Researcher: One leucine, on a short helix near the target's N terminus, sits in a cradle of binder side chains. The target is dihydroneopterin aldolase from Hyphomicrobiaceae, and the design is an 88-residue helical minibinder.

Target sequence: MATTYSLQNILAHDASDARQRPYDRVLVRDLVLPAHIGIWSEEKGIEQRVRFTVELSVLPGAHRPGDLSSVVSYDFIIDGIREAVAAGHVLLTETLAERVAEHCLSHRRAMEVRVVVEKLDRVPGASLGCEIIRFRPHQP

Starting design: GMEELRKLLSPKLMKAFERFLERVNNAIKKDLKEGKTAEELYQIVDKYGGYAIYSLIMEVDPENFSDEIFESMLKELYKQVEETIKSQ

Co-folded model of the target and the binder:
Amino acid sequence: MATTYSLQNILAHDASDARQRPYDRVLVRDLVLPAHIGIWSEEKGIEQRVRFTVELSVLPGAHRPGDLSSVVSYDFIIDGIREAVAAGHVLLTETLAERVAEHCLSHRRAMEVRVVVEKLDRVPGASLGCEIIRFRPHQP
Amino acid sequence: GMEELRKLLSPKLMKAFERFLERVNNAIKKDLKEGKTAEELYQIVDKYGGYAIYSLIMEVDPENFSDEIFESMLKELYKQVEETIKSQ
């Protein structure tokens, strides 16, 4: 009799840690842009420095002779960041992070993304923000 | 669908994929019976589905890997997962 395993066991092969999956990562670290962000009235109408870090996990391209390592370019990530910032005033760092993640995961080779968004000017001496991790969504 | 995949995949990869899908479908039925929600199962597929498909191709037929093959198999996995969950 065949043992029926859980869906996670079938798909994960006991690899539950993201570092154990054999994806390549495309990195943008510490990109600082002016953005309109925040819930407070004194934040309206001004730009604040916002720092973005993105780690995009993609299917390995380097395992195939002749594949260009730039198939998923960090420029694709940077464009998504600039677009998210340009879309107007946002209330929460989470909103920017979700927009960036959605953009990054729209690439057909993208599987997982980590996005960190930090406000640099709101509290002297502190960086305030969020980190999200998102996976490529299933689609019917 | 599976008909288009049969034209695209080598016979050995197609056989391996059919077996893989059968195991996935049986696992979904088991997990639902044991109390997992559809949302939990979709999250597992989101997290691991791409890795599982990539690994299957690289184990069975690595010389014929292409973005088209990967994408077509992953799309079919998503379809089979959704159909099985909805049929329960």

What surrounds that leucine?

Modeller: It is the target's L7, enclosed by helices 2 and 3 of the binder. Helix 3 continues past the target's L11 and P22, while helix 4 reaches its R109, R136 and H138. All structures and all gains or losses in binding here are computed, with no measurement to confirm them.

Researcher: What happens with N to R at position 26 together with Y to K at position 54? The binder's N26 grazes the target's T4, and its Y54 rests on L59 and P60.

Modeller: The predicted effect is strongly negative, and the mutant has no reliable docked arrangement. Lysine may be a poor replacement for a ring on that nonpolar patch, but either substitution could be responsible.

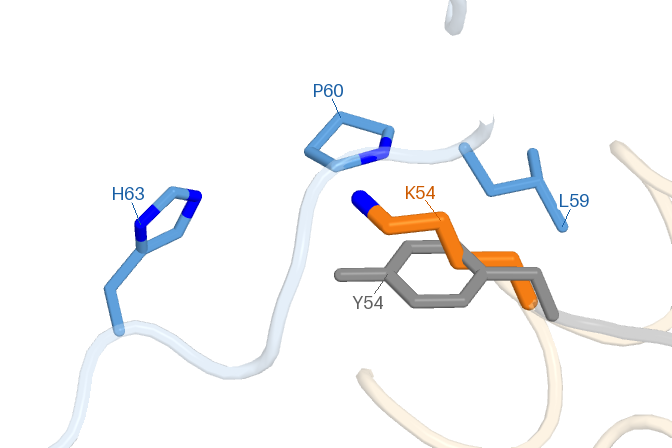
Y to K at position 54 near the target's L59, P60 and H63, with the old side chain gray, the new one orange and target residues blue. Only one of the repeated predictions is pictured each time, with dashes for its possible hydrogen bonds; a bond that most other predictions lack is treated as absent in the text.

Researcher: And F to Y at position 65 with Y to K at position 78? The binder's F65, in a loop, brushes the target's L59, and Y78, in helix 4, lies against H138.

Modeller: This mutant underperforms in silico, and its placement on the target is uncertain. Losing the ring beside H138 could explain that, though the pair alone cannot settle it.

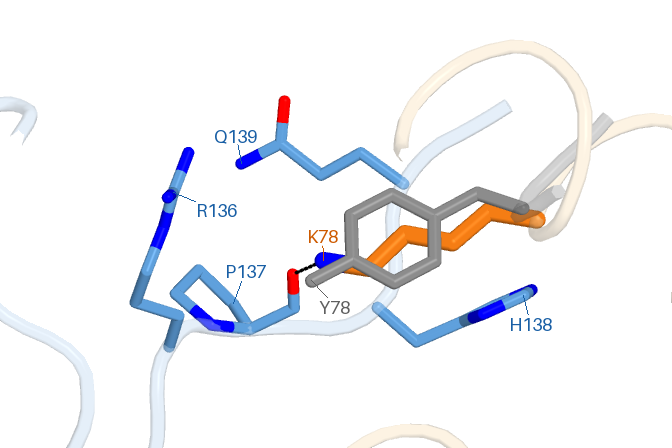
Y to K at position 78, with the target's R136, P137, H138 and Q139.

Researcher: Take F to Y at position 65 alone, where the old ring only skims the target's L59.

Modeller: It is predicted to be tolerated, with no clear gain. The tyrosine lightly touches the target's L59, R64 and R109, so its hydroxyl probably finds little to do. That points to position 78 as the trouble in the pair. The starting design remains the running best.

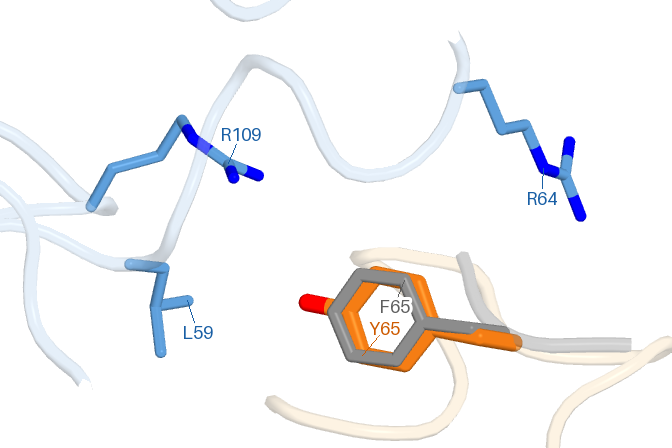
F to Y at position 65, with the target's L59, R64 and R109.

Researcher: What about K to W at position 47? This helix 3 lysine leans on the target's F135, close to the like charge of R21.

Modeller: The substitution is computed to be highly unfavorable, leaving no dependable model of the complex. Removing a charge repulsion sounds attractive, but a rigid indole may not fit where a slender, flexible lysine does.

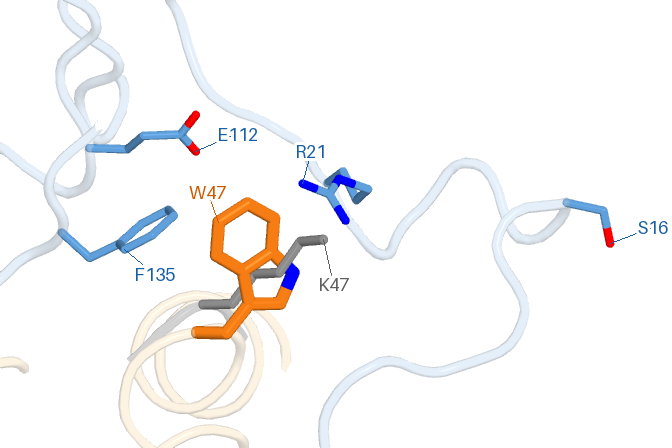
K to W at position 47, with the target's S16, R21, E112 and F135.

Researcher: How does Y to A at position 51 fare? The binder's Y51, in helix 3, lies on the target's R21 and P22, and its backbone hydrogen-bonds to Y23.

Modeller: It outperforms in silico and becomes the running best. Alanine keeps the P22 contact and the backbone bond, while the packing on R21 goes, as does the contact between the binder's L74 and the target's R136. The ring is evidently dispensable, and a smaller side chain may let the helix settle more comfortably against this loop.

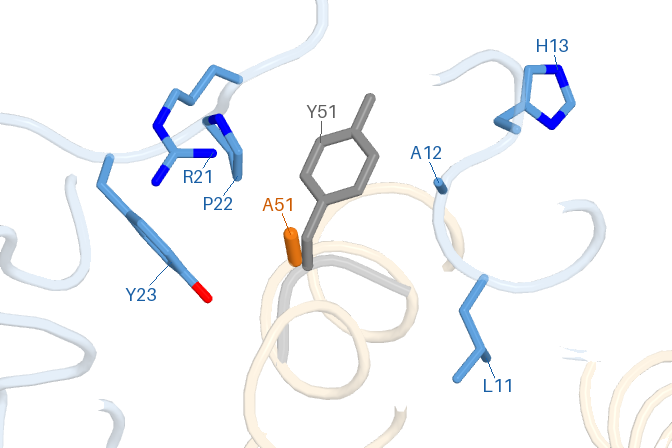
Y to A at position 51, with target residues including R21, P22 and Y23.

Researcher: On that background, consider I to V at position 44, a helix 3 residue touching the target's L7 and Q8.

Modeller: The predicted effect is neutral, so it is not carried forward. Valine reaches the same residues, suggesting that the extra carbon matters little. Elsewhere, the binder's V45 picks up the target's L11, and its D46 loses a hydrogen bond to H138.

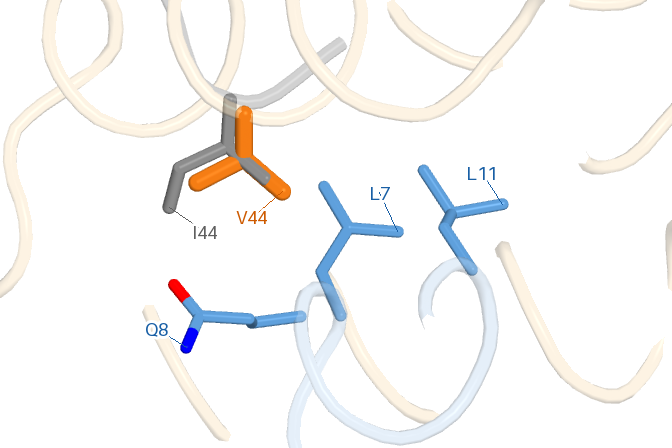
I to V at position 44, with the target's L7, Q8 and L11.

Researcher: What does Y to K at position 78 do by itself in the running best? The tyrosine sits against the target's H138.

Modeller: It is predicted to diminish binding sharply. Lysine still reaches H138, so simply touching that residue is not enough. A flat ring probably offers the histidine a better surface than a flexible, charged chain does, which also fits the earlier pair.

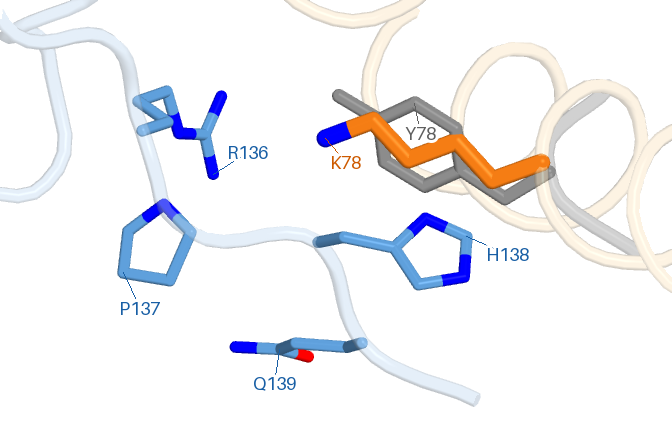
Y to K at position 78, with the target's R136, P137, H138 and Q139.

Researcher: Suppose we combine I to V at position 28 and A to H at position 52. The binder's I28, in helix 2, contacts the target's L7, and A52, in helix 3, contacts L11.

Modeller: The pair is predicted to be advantageous, and both substitutions enter the running best. Valine stays on L7. Histidine packs against L11 and H13 and hydrogen-bonds to H13 and to the backbone of I10 and L11. The binder's V45 also gains L11 and its A51 packs on Y23, while D46 loses a hydrogen bond to H138.

Backbone carbonyls at the end of a helix often lack partners, so a polar ring plausibly suits this spot. Neither substitution appears alone, however, so the credit cannot be divided.

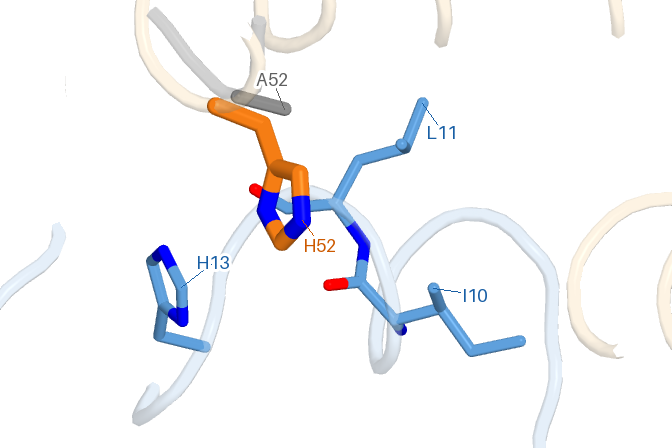
A to H at position 52, with the target's I10, L11 and H13.

Researcher: What about D to R at position 67? In the running best, this helix 4 aspartate forms salt bridges with the target's R108 and R109.

Modeller: That is predicted to be severely damaging, and no convincing binding mode emerges. The reversal would put a positive charge beside those arginines, likely turning attraction into repulsion.

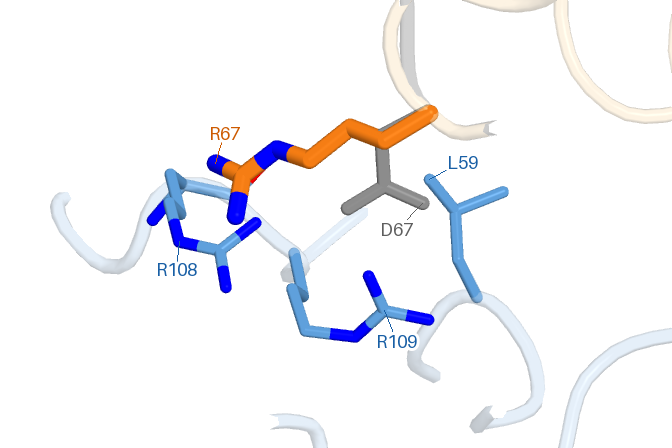
D to R at position 67, with the target's L59, R108 and R109.

Researcher: And V to P at position 28, where the binder's valine nestles against the target's L7?

Modeller: The mutant underperforms badly in silico and cannot be placed with confidence. Isoleucine and valine both fit here, but proline lacks the amide hydrogen that a helix needs. It probably distorts helix 2 right where it holds L7.

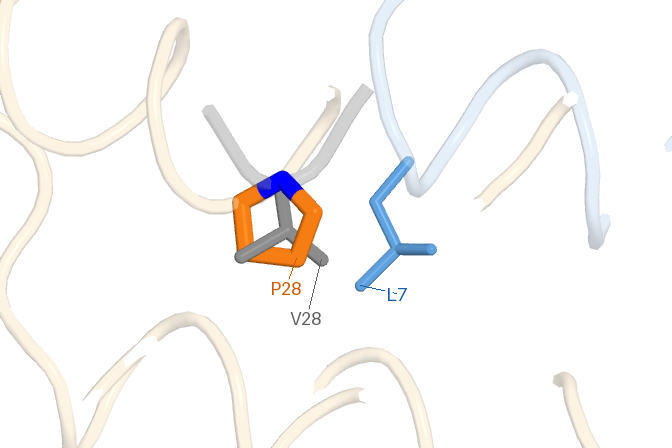
V to P at position 28, with the target's L7.

Researcher: Take K to S at position 30 with L to E at position 41. The binder's K30, in helix 2, touches the target's T4, and L41, in helix 3, touches L7.

Modeller: Together they are computed to be very unfavorable, with no trustworthy docking. A carboxylate in the greasy cradle around L7 is a plausible cause, although the serine may contribute.

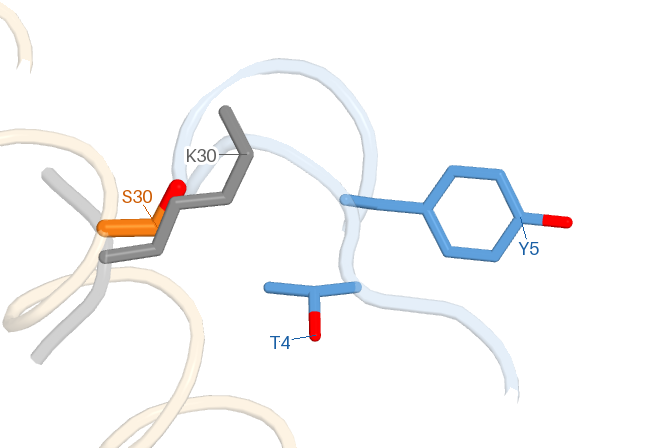
K to S at position 30, with the target's T4 and Y5.

Researcher: How about V to A at position 45 plus G to P at position 49? Both are in helix 3, where V45 rests on the target's L11 and G49 just grazes it.

Modeller: A large negative effect is predicted, and the docked position is unresolved. Alanine would cover less of L11, and proline could kink the helix that carries much of the interface. Their separate effects are unknown.

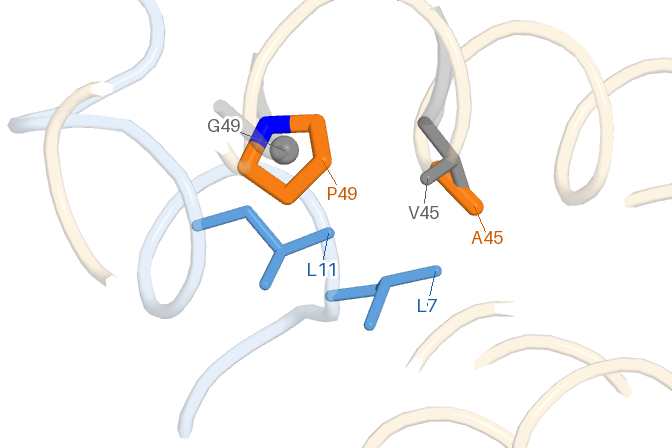
V to A at position 45 and G to P at position 49, with the target's L7 and L11.

Researcher: What comes of S to N at position 55? This helix 3 serine makes only glancing contact with the target's P22.

Modeller: The substitution is predicted to boost binding and joins the running best. Asparagine packs on P22 and hydrogen-bonds to the backbone of the target's R19. Its longer, amide-tipped side chain apparently spans a gap that serine cannot.

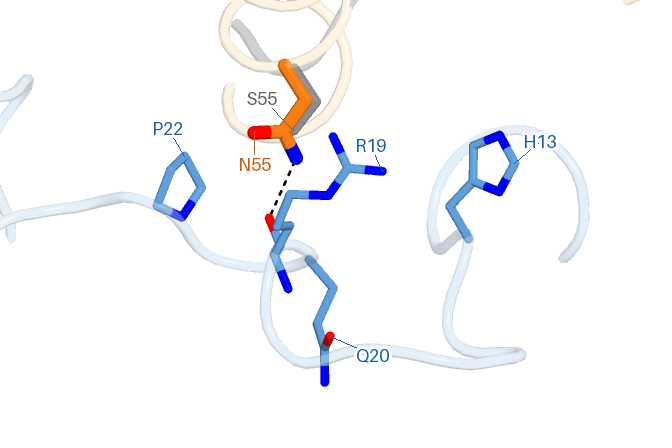
S to N at position 55, with the target's H13, R19, Q20 and P22.

Researcher: And E to N at position 59? The binder's E59, in helix 3, has no lasting contact with the target.

Modeller: It is predicted to be very damaging, and the complex no longer models reliably. The contacts do not explain this. Glutamate might stabilize the helix, or help at long range with this arginine-rich surface, but both ideas are speculation.

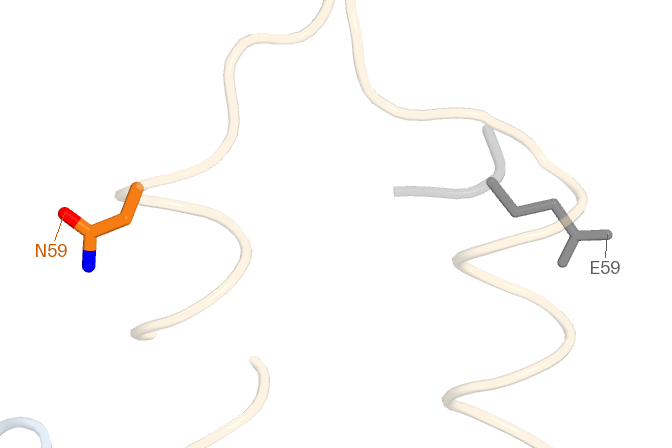
E to N at position 59, with no target residue close enough to draw.

Researcher: Consider K to N at position 30. The binder's lysine now lies along the target's T4 and Y5.

Modeller: Predicted binding is essentially unchanged, and the running best keeps its lysine. Asparagine only brushes Y5, so the packing at this edge seems to add little. That makes position 41 the likelier culprit in the earlier pair, though serine and asparagine need not behave alike.

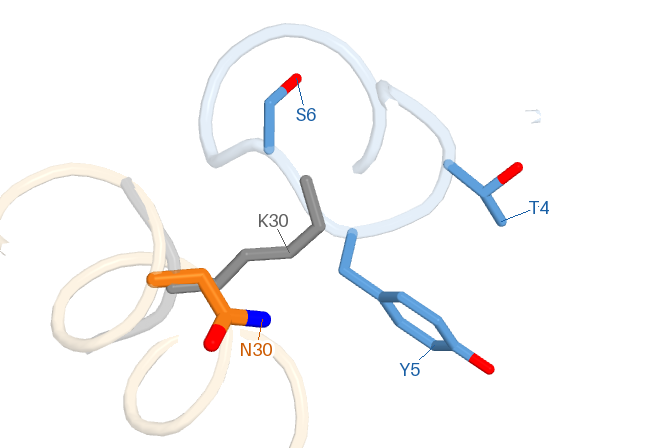
K to N at position 30, with the target's T4, Y5 and S6.

Researcher: What if K to N at position 30 accompanies E to N at position 59? The lysine touches the target's T4 and Y5, while the glutamate has no steady partner there.

Modeller: The combination is computed to be strongly unfavorable and yields no credible docking. Given the single mutants, the loss most likely comes from position 59.

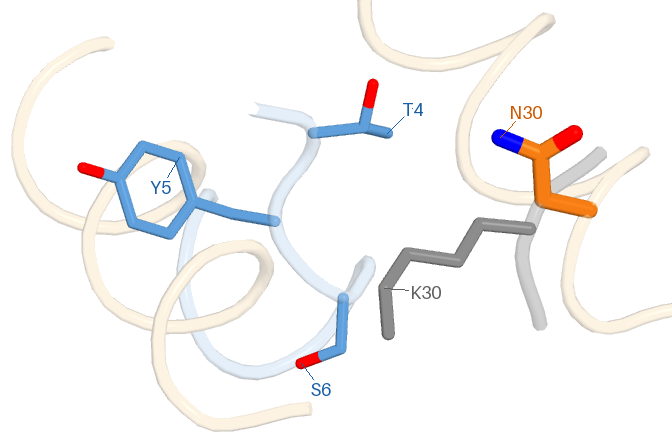
K to N at position 30, with the target's T4, Y5 and S6.

Researcher: And G to S at position 1? The binder's terminal glycine makes no persistent target contact.

Modeller: It is predicted to be tolerated, without benefit, and is not kept. Serine finds no steady partner either, as one might expect at a loose chain end.

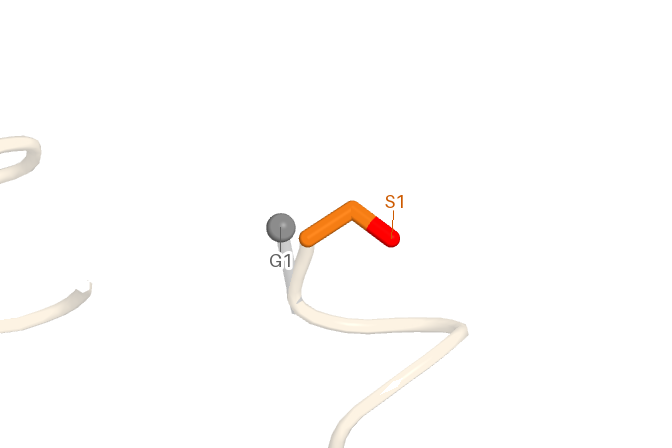
G to S at position 1, with no target residue close enough to draw.

Researcher: Which design comes out best overall?

Modeller: The one carrying I to V at position 28, Y to A at position 51, A to H at position 52 and S to N at position 55. It far outperforms the start in silico, and its interface is modelled with confidence.

Final design: GMEELRKLLSPKLMKAFERFLERVNNAVKKDLKEGKTAEELYQIVDKYGGAHIYNLIMEVDPENFSDEIFESMLKELYKQVEETIKSQ

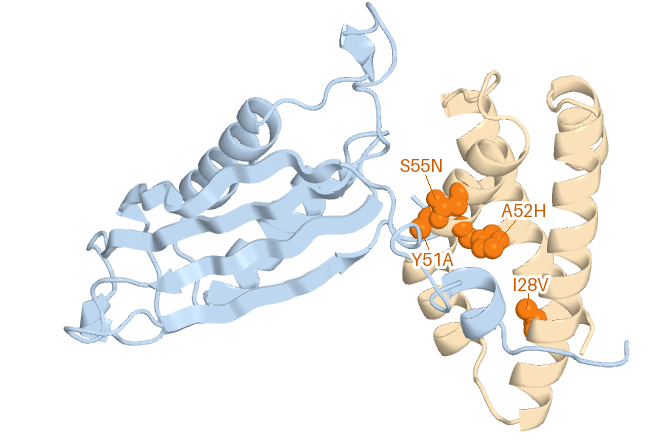
The final complex, with the target pale blue, the binder pale orange and the side chains that differ from the start as orange spheres.

Researcher: So what does this target want from a binder?

Modeller: The predictions favor a nonpolar cradle for the target's L7 and L11, supplied by the binder's F20, V24, A27, V28, L41, I44 and Y48. Along helix 3, they favor a small residue at 51 and polar side chains that reach the target's backbone: asparagine at 55 for R19 and, probably, histidine at 52 for I10 and L11.

The binder's acidic D67 faces the target's R108 and R109, and its E71 pairs with R136. The models favor keeping tyrosine at 78 against H138 and, less certainly, at 54 against L59 and P60. They disfavor proline within the contact helices, tryptophan at 47, a positive charge at 67 or 78, asparagine in place of the binder's E59 and, probably, a charge in the L7 cradle.